# Tuning an antibody against mouse GDAP1

The starting design is an antibody Fv modelled against the GST N-terminal domain of mouse ganglioside-induced differentiation-associated protein 1 (GDAP1).

Target: VHLILYHWTHSFSSQKVRLVIAEKALKCEEHDVSLPLSEHNEPWFMRLNSAGEVPVLVHGENIICEATQIIDYLEQTFLDER

Starting design: VH: QVQLQESGPGLVKPSETLSLTCTVSGFPVTEYSWHWVRQAPGKGLEWLGVIFYDGKTKYNTPFTSRLTISVDTSKNQFSLKLSSVTAADTAVYYCARRFTSTLDHWGQGTLVTVSS VL: EIVLTQSPDFQSVTPKEKVTITCRASQSVYTFLHWYQQKPDQSPKLLIKHVSKLVSGIPSRFSGSGSGTDFTLTINSLEAEDAATYYCQQSLQLPFTFGQGTKLEIK

Predicted structure:
């Protein structure tokens, strides 16, 4: 199932999620949503997150907003084996 | 399956208004912000302006007095008008979609020649 | 406005060789630098976004690097179909600006 991350490169919240994705070696399609160009206010993005905020994770039909919830989702869904 | 297609007259007389329309398929024109870019023969790409999803516009500095970009949501089109043209406005004109900071879909381009 | 200066303007290259094209910005654009390929009589095609992220469907012989003001497009093992003009473009701020272009021809 395909992972997609909508983020803004300079957002601290977005950086935390990207670090978790990298630490877990997950394949993820990344889209940089420009806050200076107001792309977080465009209707296509507002349908993903009506708060108009990044980051947003899409995994199949699941849409997870807010960095803390995204991190919890990634930890629960992609467990490291020992 | 997404397409942008420029249309309009290929020949415009000096001092008149160049008018082009971009027809958008596959996406509502109200979903994204839309750009115009041109390319004079043998030259590089020149950004002209944008119409945002909400109808606001921003134009490149040399064109602020001559350029109008507008949208027709009922036809799913956006348009360019450039007034008082000269031979320097001869170019291929492209319309493009902006998605996540990039111009990821472009029309095929239409050549507009400014000549008497 | 942000000026992008590409080098070289023109390069005649042999198939299988490595090609490097540079783009220098007049001020930092951070990672908001993109590369487009334009073949004769065609519209530009987005090739690499945000410095180094290859667009889906673009061959892996294309890569990008750099940050801030200095950026590089690399074609490893050039193929004949890569003959085109390449443009860098910044999206940090409006107006968007393009480099003047680098034309690659096959010897």
């Amino acid at each position: 199932v395909h992972l997609i991350l909508y983020h803004w490169t300079h957002s601290f919240s977005s950086q935390k999620v990207r670090l978790v994705i990298a630490e877990k070696a997950l394949k993820c399609e990344e889209h940089d949503v420009s806050l200076p160009l107001s792309e977080h206010n465009e209707p296509w993005f507002m349908r993903l997150n009506s708060a108009g905020e990044v980051p947003v994770l899409v995994h199949g039909e699941n849409i997870i907003c807010e960095a803390t919830q995204i991190i919890d989702y990634l930890e629960q869904t992609f467990l490291d084996e020992r | 399956q997404v397409q942008l297609q420029e249309s309009g007259p290929g020949l415009v007389k000096p001092s008149e208004t160049l008018s082009l329309t971009c027809t958008v398929s596959g996406f509502p024109v109200t979903e994204y912000s839309w750009h115009w870019v041109r390319q004079a023969p043998g030259k590089g790409l020149e950004w002209l302006g944008v119409i945002f999803y909400d109808g606001k516009t921003k134009y490149n500095t040399p064109f602020t007095s001559r350029l109008t970009i507008s949208v027709d949501t009922s036809k799913n089109q956006f348009s360019l008008k450039l007034s008082s043209v000269t031979a320097a406005d001869t170019a291929v004109y492209y319309c493009a979609r902006r998605f996540t900071s990039t111009l990821d879909h472009w029309g095929q381009g239409t050549l507009v020649t400014v000549s008497s | 406005e942000i000026v992008l200066t590409q080098s070289p303007d023109f390069q005649s290259v042999t198939p299988k060789e490595k090609v490097t094209i540079t783009c220098r910005a007049s001020q930092s654009v951070y990672t908001f630098l993109h590369w487009y390929q334009q073949k004769p009589d065609q519209s530009p095609k987005l090739l690499i976004k945000h410095v180094s992220k290859l667009v889906s469907g673009i061959p892996s012989r294309f890569s990008g690097s750099g940050s801030g003001t200095d950026f590089t497009l690399t074609i490893n093992s050039l193929e004949a179909e890569d003959a085109a003009t390449y443009y860098c473009q910044q999206s940090l701020q409006l107006p968007f600006t393009f480099g003047q272009g680098t034309k690659l021809e096959i010897k």

Residues are numbered sequentially along each chain, not by an antibody scheme. The heavy chain surrounds target W44 and forms salt bridges with target E39, E42 and R47. The light chain meets target W8, H10, E30 and D32, and both chains rest against target L37. All structures and binding changes here come from computation, not from lab measurements.

Each trial mutates the template, meaning the best design so far.

## Trial 1: Heavy-chain S to H at position 101

What happens when a small CDR-H3 serine becomes a histidine?

Result: The design probably ranks worse, so serine stays. Histidine keeps the backbone hydrogen bond to target E39, reaches target W8 and S34, and hydrogen-bonds to S34. These added contacts do not explain the likely decline.

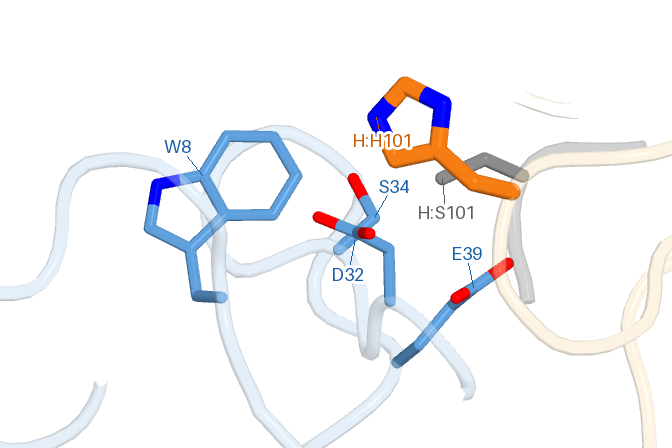
Heavy-chain S to H at position 101 near target W8, D32, S34 and E39, with the old side chain gray, the new one orange and target residues blue. These views use one predicted model apiece and draw its polar contacts as dashes; only those that persist from model to model count as bonds in the text.

## Trial 2: Light-chain L to V at position 92

Does a shorter hydrophobic side chain matter in CDR-L3?

Result: Predicted binding is about the same, and the template is unchanged. Leucine only grazes target P36, and valine makes no lasting contact, so there seems little to lose.

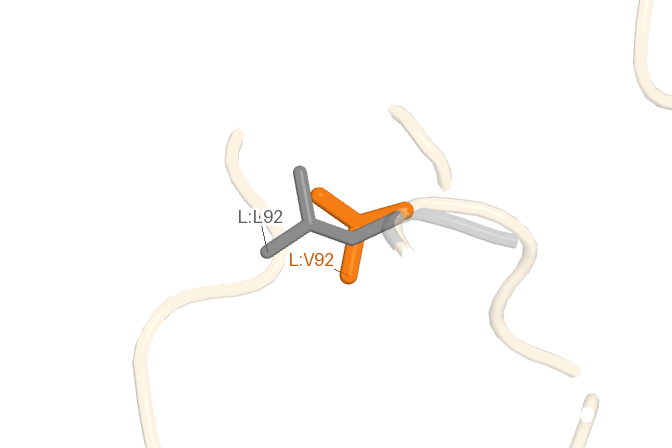
Light-chain L to V at position 92, with no target residue near enough to show.

## Trial 3: Heavy-chain R to Q at position 98

How does neutral glutamine compare with arginine in CDR-H3?

Result: The mutation is expected to hurt, though with some doubt, and is dropped. Arginine forms salt bridges with target E39 and E42, lies against L37 and E39, and hydrogen-bonds to the L37 backbone. Glutamine engages only E39, so the missing charge or L37 contact may be responsible.

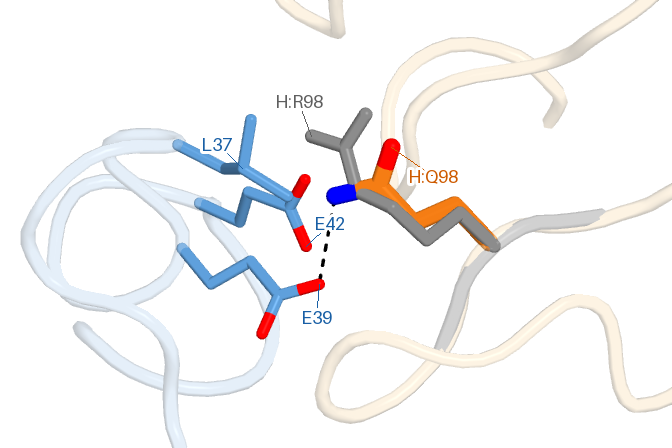
Heavy-chain R to Q at position 98, with target L37, E39 and E42.

## Trial 4: Heavy-chain Y to S at position 53

What if a CDR-H2 tyrosine becomes a serine?

Result: This variant probably ranks worse, and tyrosine remains. The ring lies across target N41, E42 and P43, whereas serine just brushes the last two. Serine seems too short to cover this patch.

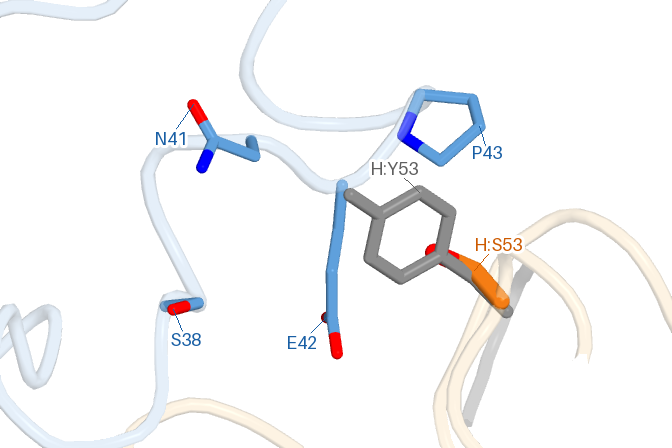
Heavy-chain Y to S at position 53, with target S38, N41, E42 and P43.

## Trial 5: Light-chain F to Y at position 32

What does adding a hydroxyl to this CDR-L1 ring do?

Result: The design is predicted to bind more tightly and becomes the template. Phenylalanine simply leans on target W8. Tyrosine hydrogen-bonds to target W8 and D32 and sits against H10 and D32, while heavy-chain S101 also gains a hydrogen bond to target D32. The hydroxyl plausibly suits these partly polar surroundings.

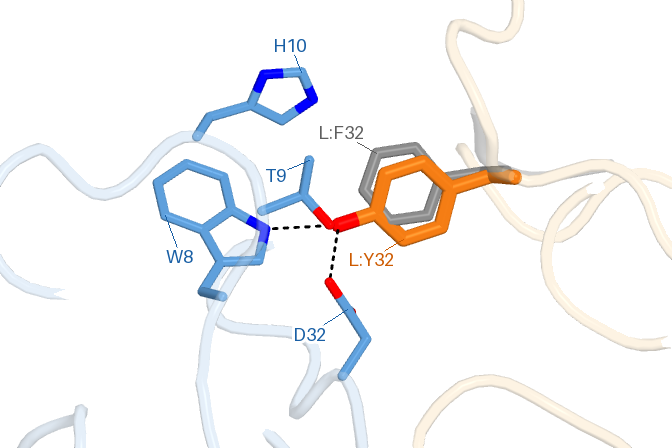
Light-chain F to Y at position 32, with target W8, T9, H10 and D32.

## Trial 6: Heavy-chain R to D at position 98

How does the interface respond to a negative charge here?

Result: The design ranks far worse and is set aside. It cannot be placed reliably on the target, so there are no new contacts to compare. Arginine pairs with target E39 and E42, and those acidic residues would probably repel aspartate.

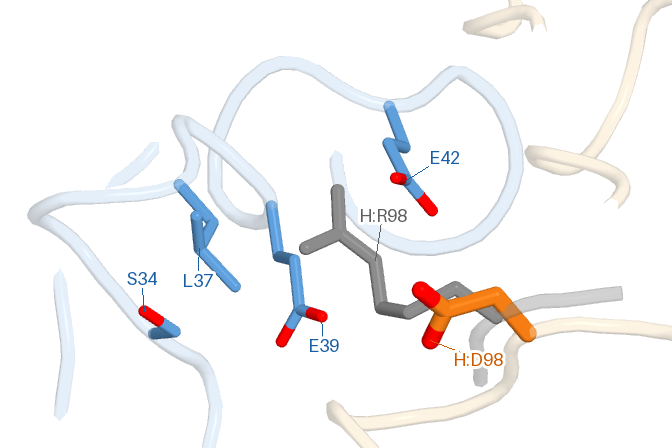
Heavy-chain R to D at position 98, with target S34, L37, E39 and E42.

## Trial 7: Heavy-chain F to L at position 99

Does it matter whether this hydrophobic CDR-H3 residue is aromatic?

Result: The leucine variant is predicted to bind more weakly, so phenylalanine stays. Both touch target W44, but a flat ring may fit the tryptophan better than a branched chain does. Neighboring contacts also shift, which leaves the cause uncertain.

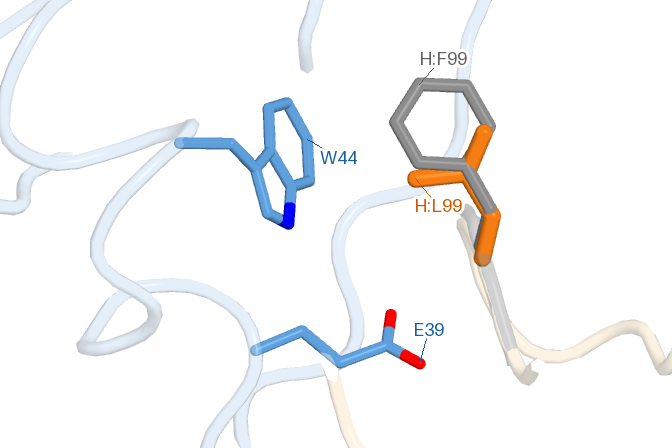
Heavy-chain F to L at position 99, with target E39 and W44.

## Trial 8: Light-chain L to N at position 92

What if this CDR-L3 leucine becomes a polar asparagine?

Result: The mutation is expected to help and joins the template. Neither residue holds a stable contact with the target, so direct contacts do not explain the gain. Any effect may be indirect: heavy-chain R98 settles back against target L37, and several heavy-chain hydrogen bonds shift or disappear.

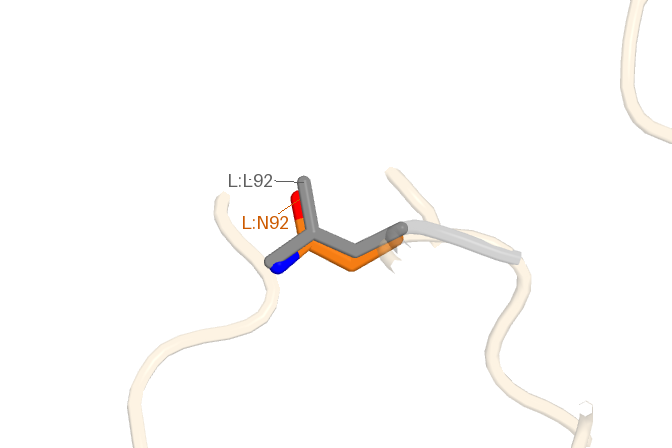
Light-chain L to N at position 92, with no target residue near enough to show.

## Trial 9: Heavy-chain R to Y at position 98

How does an aromatic tyrosine fare in place of the arginine?

Result: It ranks slightly better and is carried forward. Tyrosine gives up the salt bridges to target E39 and E42 but still lies against L37 and E39. Nearby, heavy-chain T100 gains hydrogen bonds to target H31 and E39. Ring packing and these bonds may offset the lost charge.

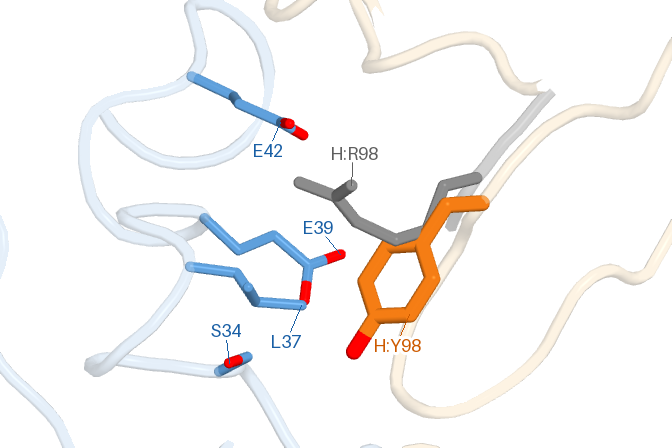
Heavy-chain R to Y at position 98, with target S34, L37, E39 and E42.

## Trial 10: Heavy-chain T to Y at position 100

What does a tyrosine do two residues further along CDR-H3?

Result: The design ranks worse, and the template keeps threonine. Threonine touches target H31, D32 and W44 and hydrogen-bonds to H31. Tyrosine reaches target Y6 but loses the H31 hydrogen bond and the D32 contact, suggesting that a compact polar residue fits better.

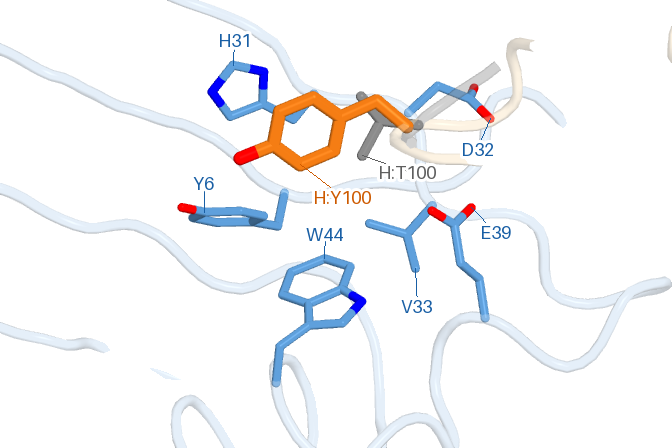
Heavy-chain T to Y at position 100, with target Y6, H31, D32, V33, E39 and W44.

## Trial 11: Heavy-chain Y to W at position 98

What happens with a larger ring system here?

Result: Binding is predicted to be weaker, so tyrosine remains. Both residues meet target L37 and E39, but with tryptophan, heavy-chain T100 loses its hydrogen bond to target H31 and its contact with target D32. The extra bulk may displace the loop.

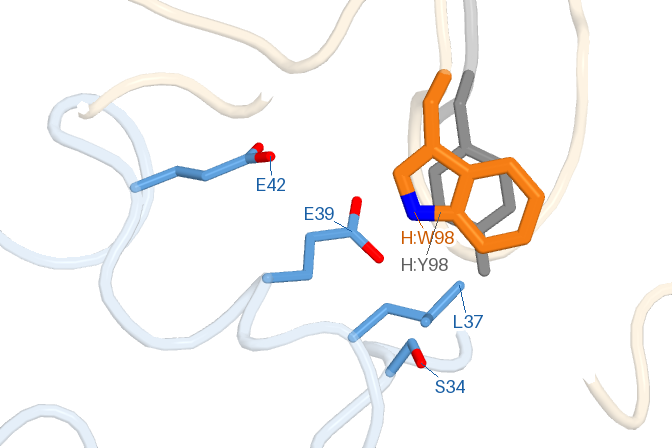
Heavy-chain Y to W at position 98, with target S34, L37, E39 and E42.

## Trial 12: Heavy-chain Y to H at position 98

And what about a smaller, more polar ring?

Result: Histidine is expected to hurt greatly and is not kept. It hydrogen-bonds to target E39 but, like glutamine, no longer reaches target L37. Heavy-chain E31, S33 and T100 also lose hydrogen bonds. Covering L37 appears important, although tryptophan shows that this alone is not enough.

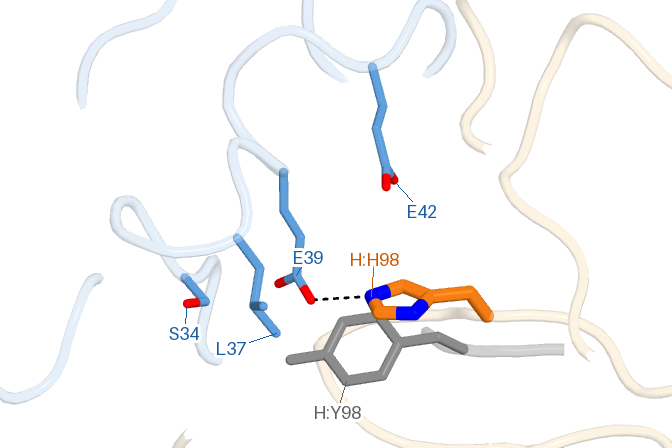
Heavy-chain Y to H at position 98, with target S34, L37, E39 and E42.

## Trial 13: Light-chain Y to S at position 30

What if a CDR-L1 tyrosine becomes a serine?

Result: The two designs rank about equally, and the template stands. Tyrosine rests on target H10, while serine only skims target T9 and H10. The ring's contact apparently contributes little.

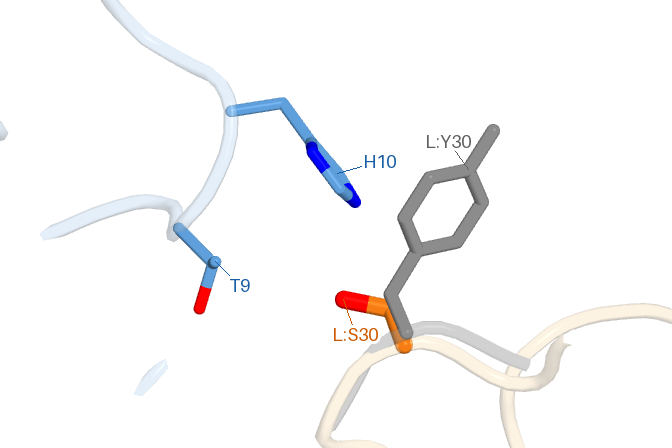
Light-chain Y to S at position 30, with target T9 and H10.

## Trial 14: Heavy-chain E to Y at position 31

How does tyrosine compare with glutamate in CDR-H1?

Result: The variant is predicted to bind more weakly, so glutamate stays. Glutamate forms a salt bridge with target R47 and hydrogen-bonds to the target W44 backbone. Tyrosine spreads over target P43, W44 and R47 and hydrogen-bonds to R47. Light-chain K53 also loses its salt bridge to target E30, and the added packing may not repay the lost charge pairs.

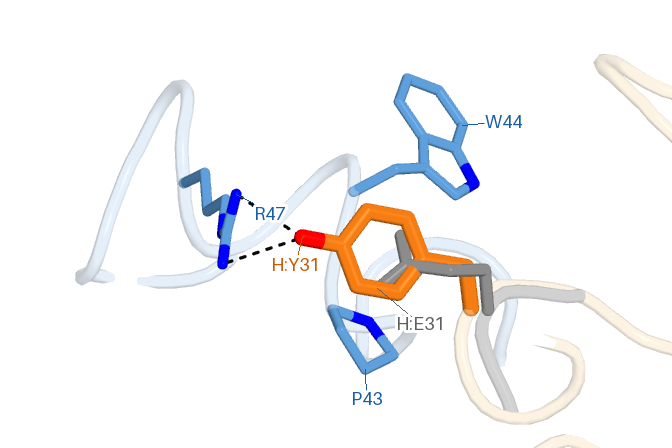
Heavy-chain E to Y at position 31, with target P43, W44 and R47.

## The final design

The best design is the template from trial 9, which ranks far better than the start and has a confidently predicted interface. It carries light-chain F to Y at position 32, light-chain L to N at position 92 and heavy-chain R to Y at position 98.

Final design: VH: QVQLQESGPGLVKPSETLSLTCTVSGFPVTEYSWHWVRQAPGKGLEWLGVIFYDGKTKYNTPFTSRLTISVDTSKNQFSLKLSSVTAADTAVYYCARYFTSTLDHWGQGTLVTVSS VL: EIVLTQSPDFQSVTPKEKVTITCRASQSVYTYLHWYQQKPDQSPKLLIKHVSKLVSGIPSRFSGSGSGTDFTLTINSLEAEDAATYYCQQSNQLPFTFGQGTKLEIK

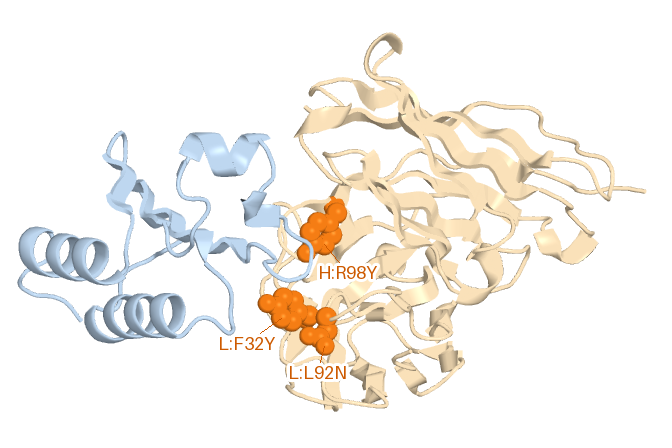
The final complex, with the target pale blue, the binder pale orange and side chains that differ from the start as orange spheres.

## What this target wants from a binder

At heavy-chain position 98, the predictions favor a side chain that spans target L37 and E39. Tyrosine slightly leads arginine, while tryptophan, probably glutamine, and especially histidine and aspartate are disfavored.

Around it, they favor aromatic heavy-chain F99 against target W44, compact polar heavy-chain T100 beside target H31, and acidic heavy-chain E31 opposite target R47. With less certainty, they prefer tyrosine at heavy-chain position 53 and serine at heavy-chain position 101.

On the light chain, they favor a hydrogen-bonding tyrosine at position 32, facing target D32, and asparagine at position 92, for reasons that remain unclear. Light-chain position 30 tolerates serine. Avoid adding bulk merely to touch more of the target: the larger rings tried at heavy-chain positions 31, 100 and probably 101 reach new residues yet rank worse.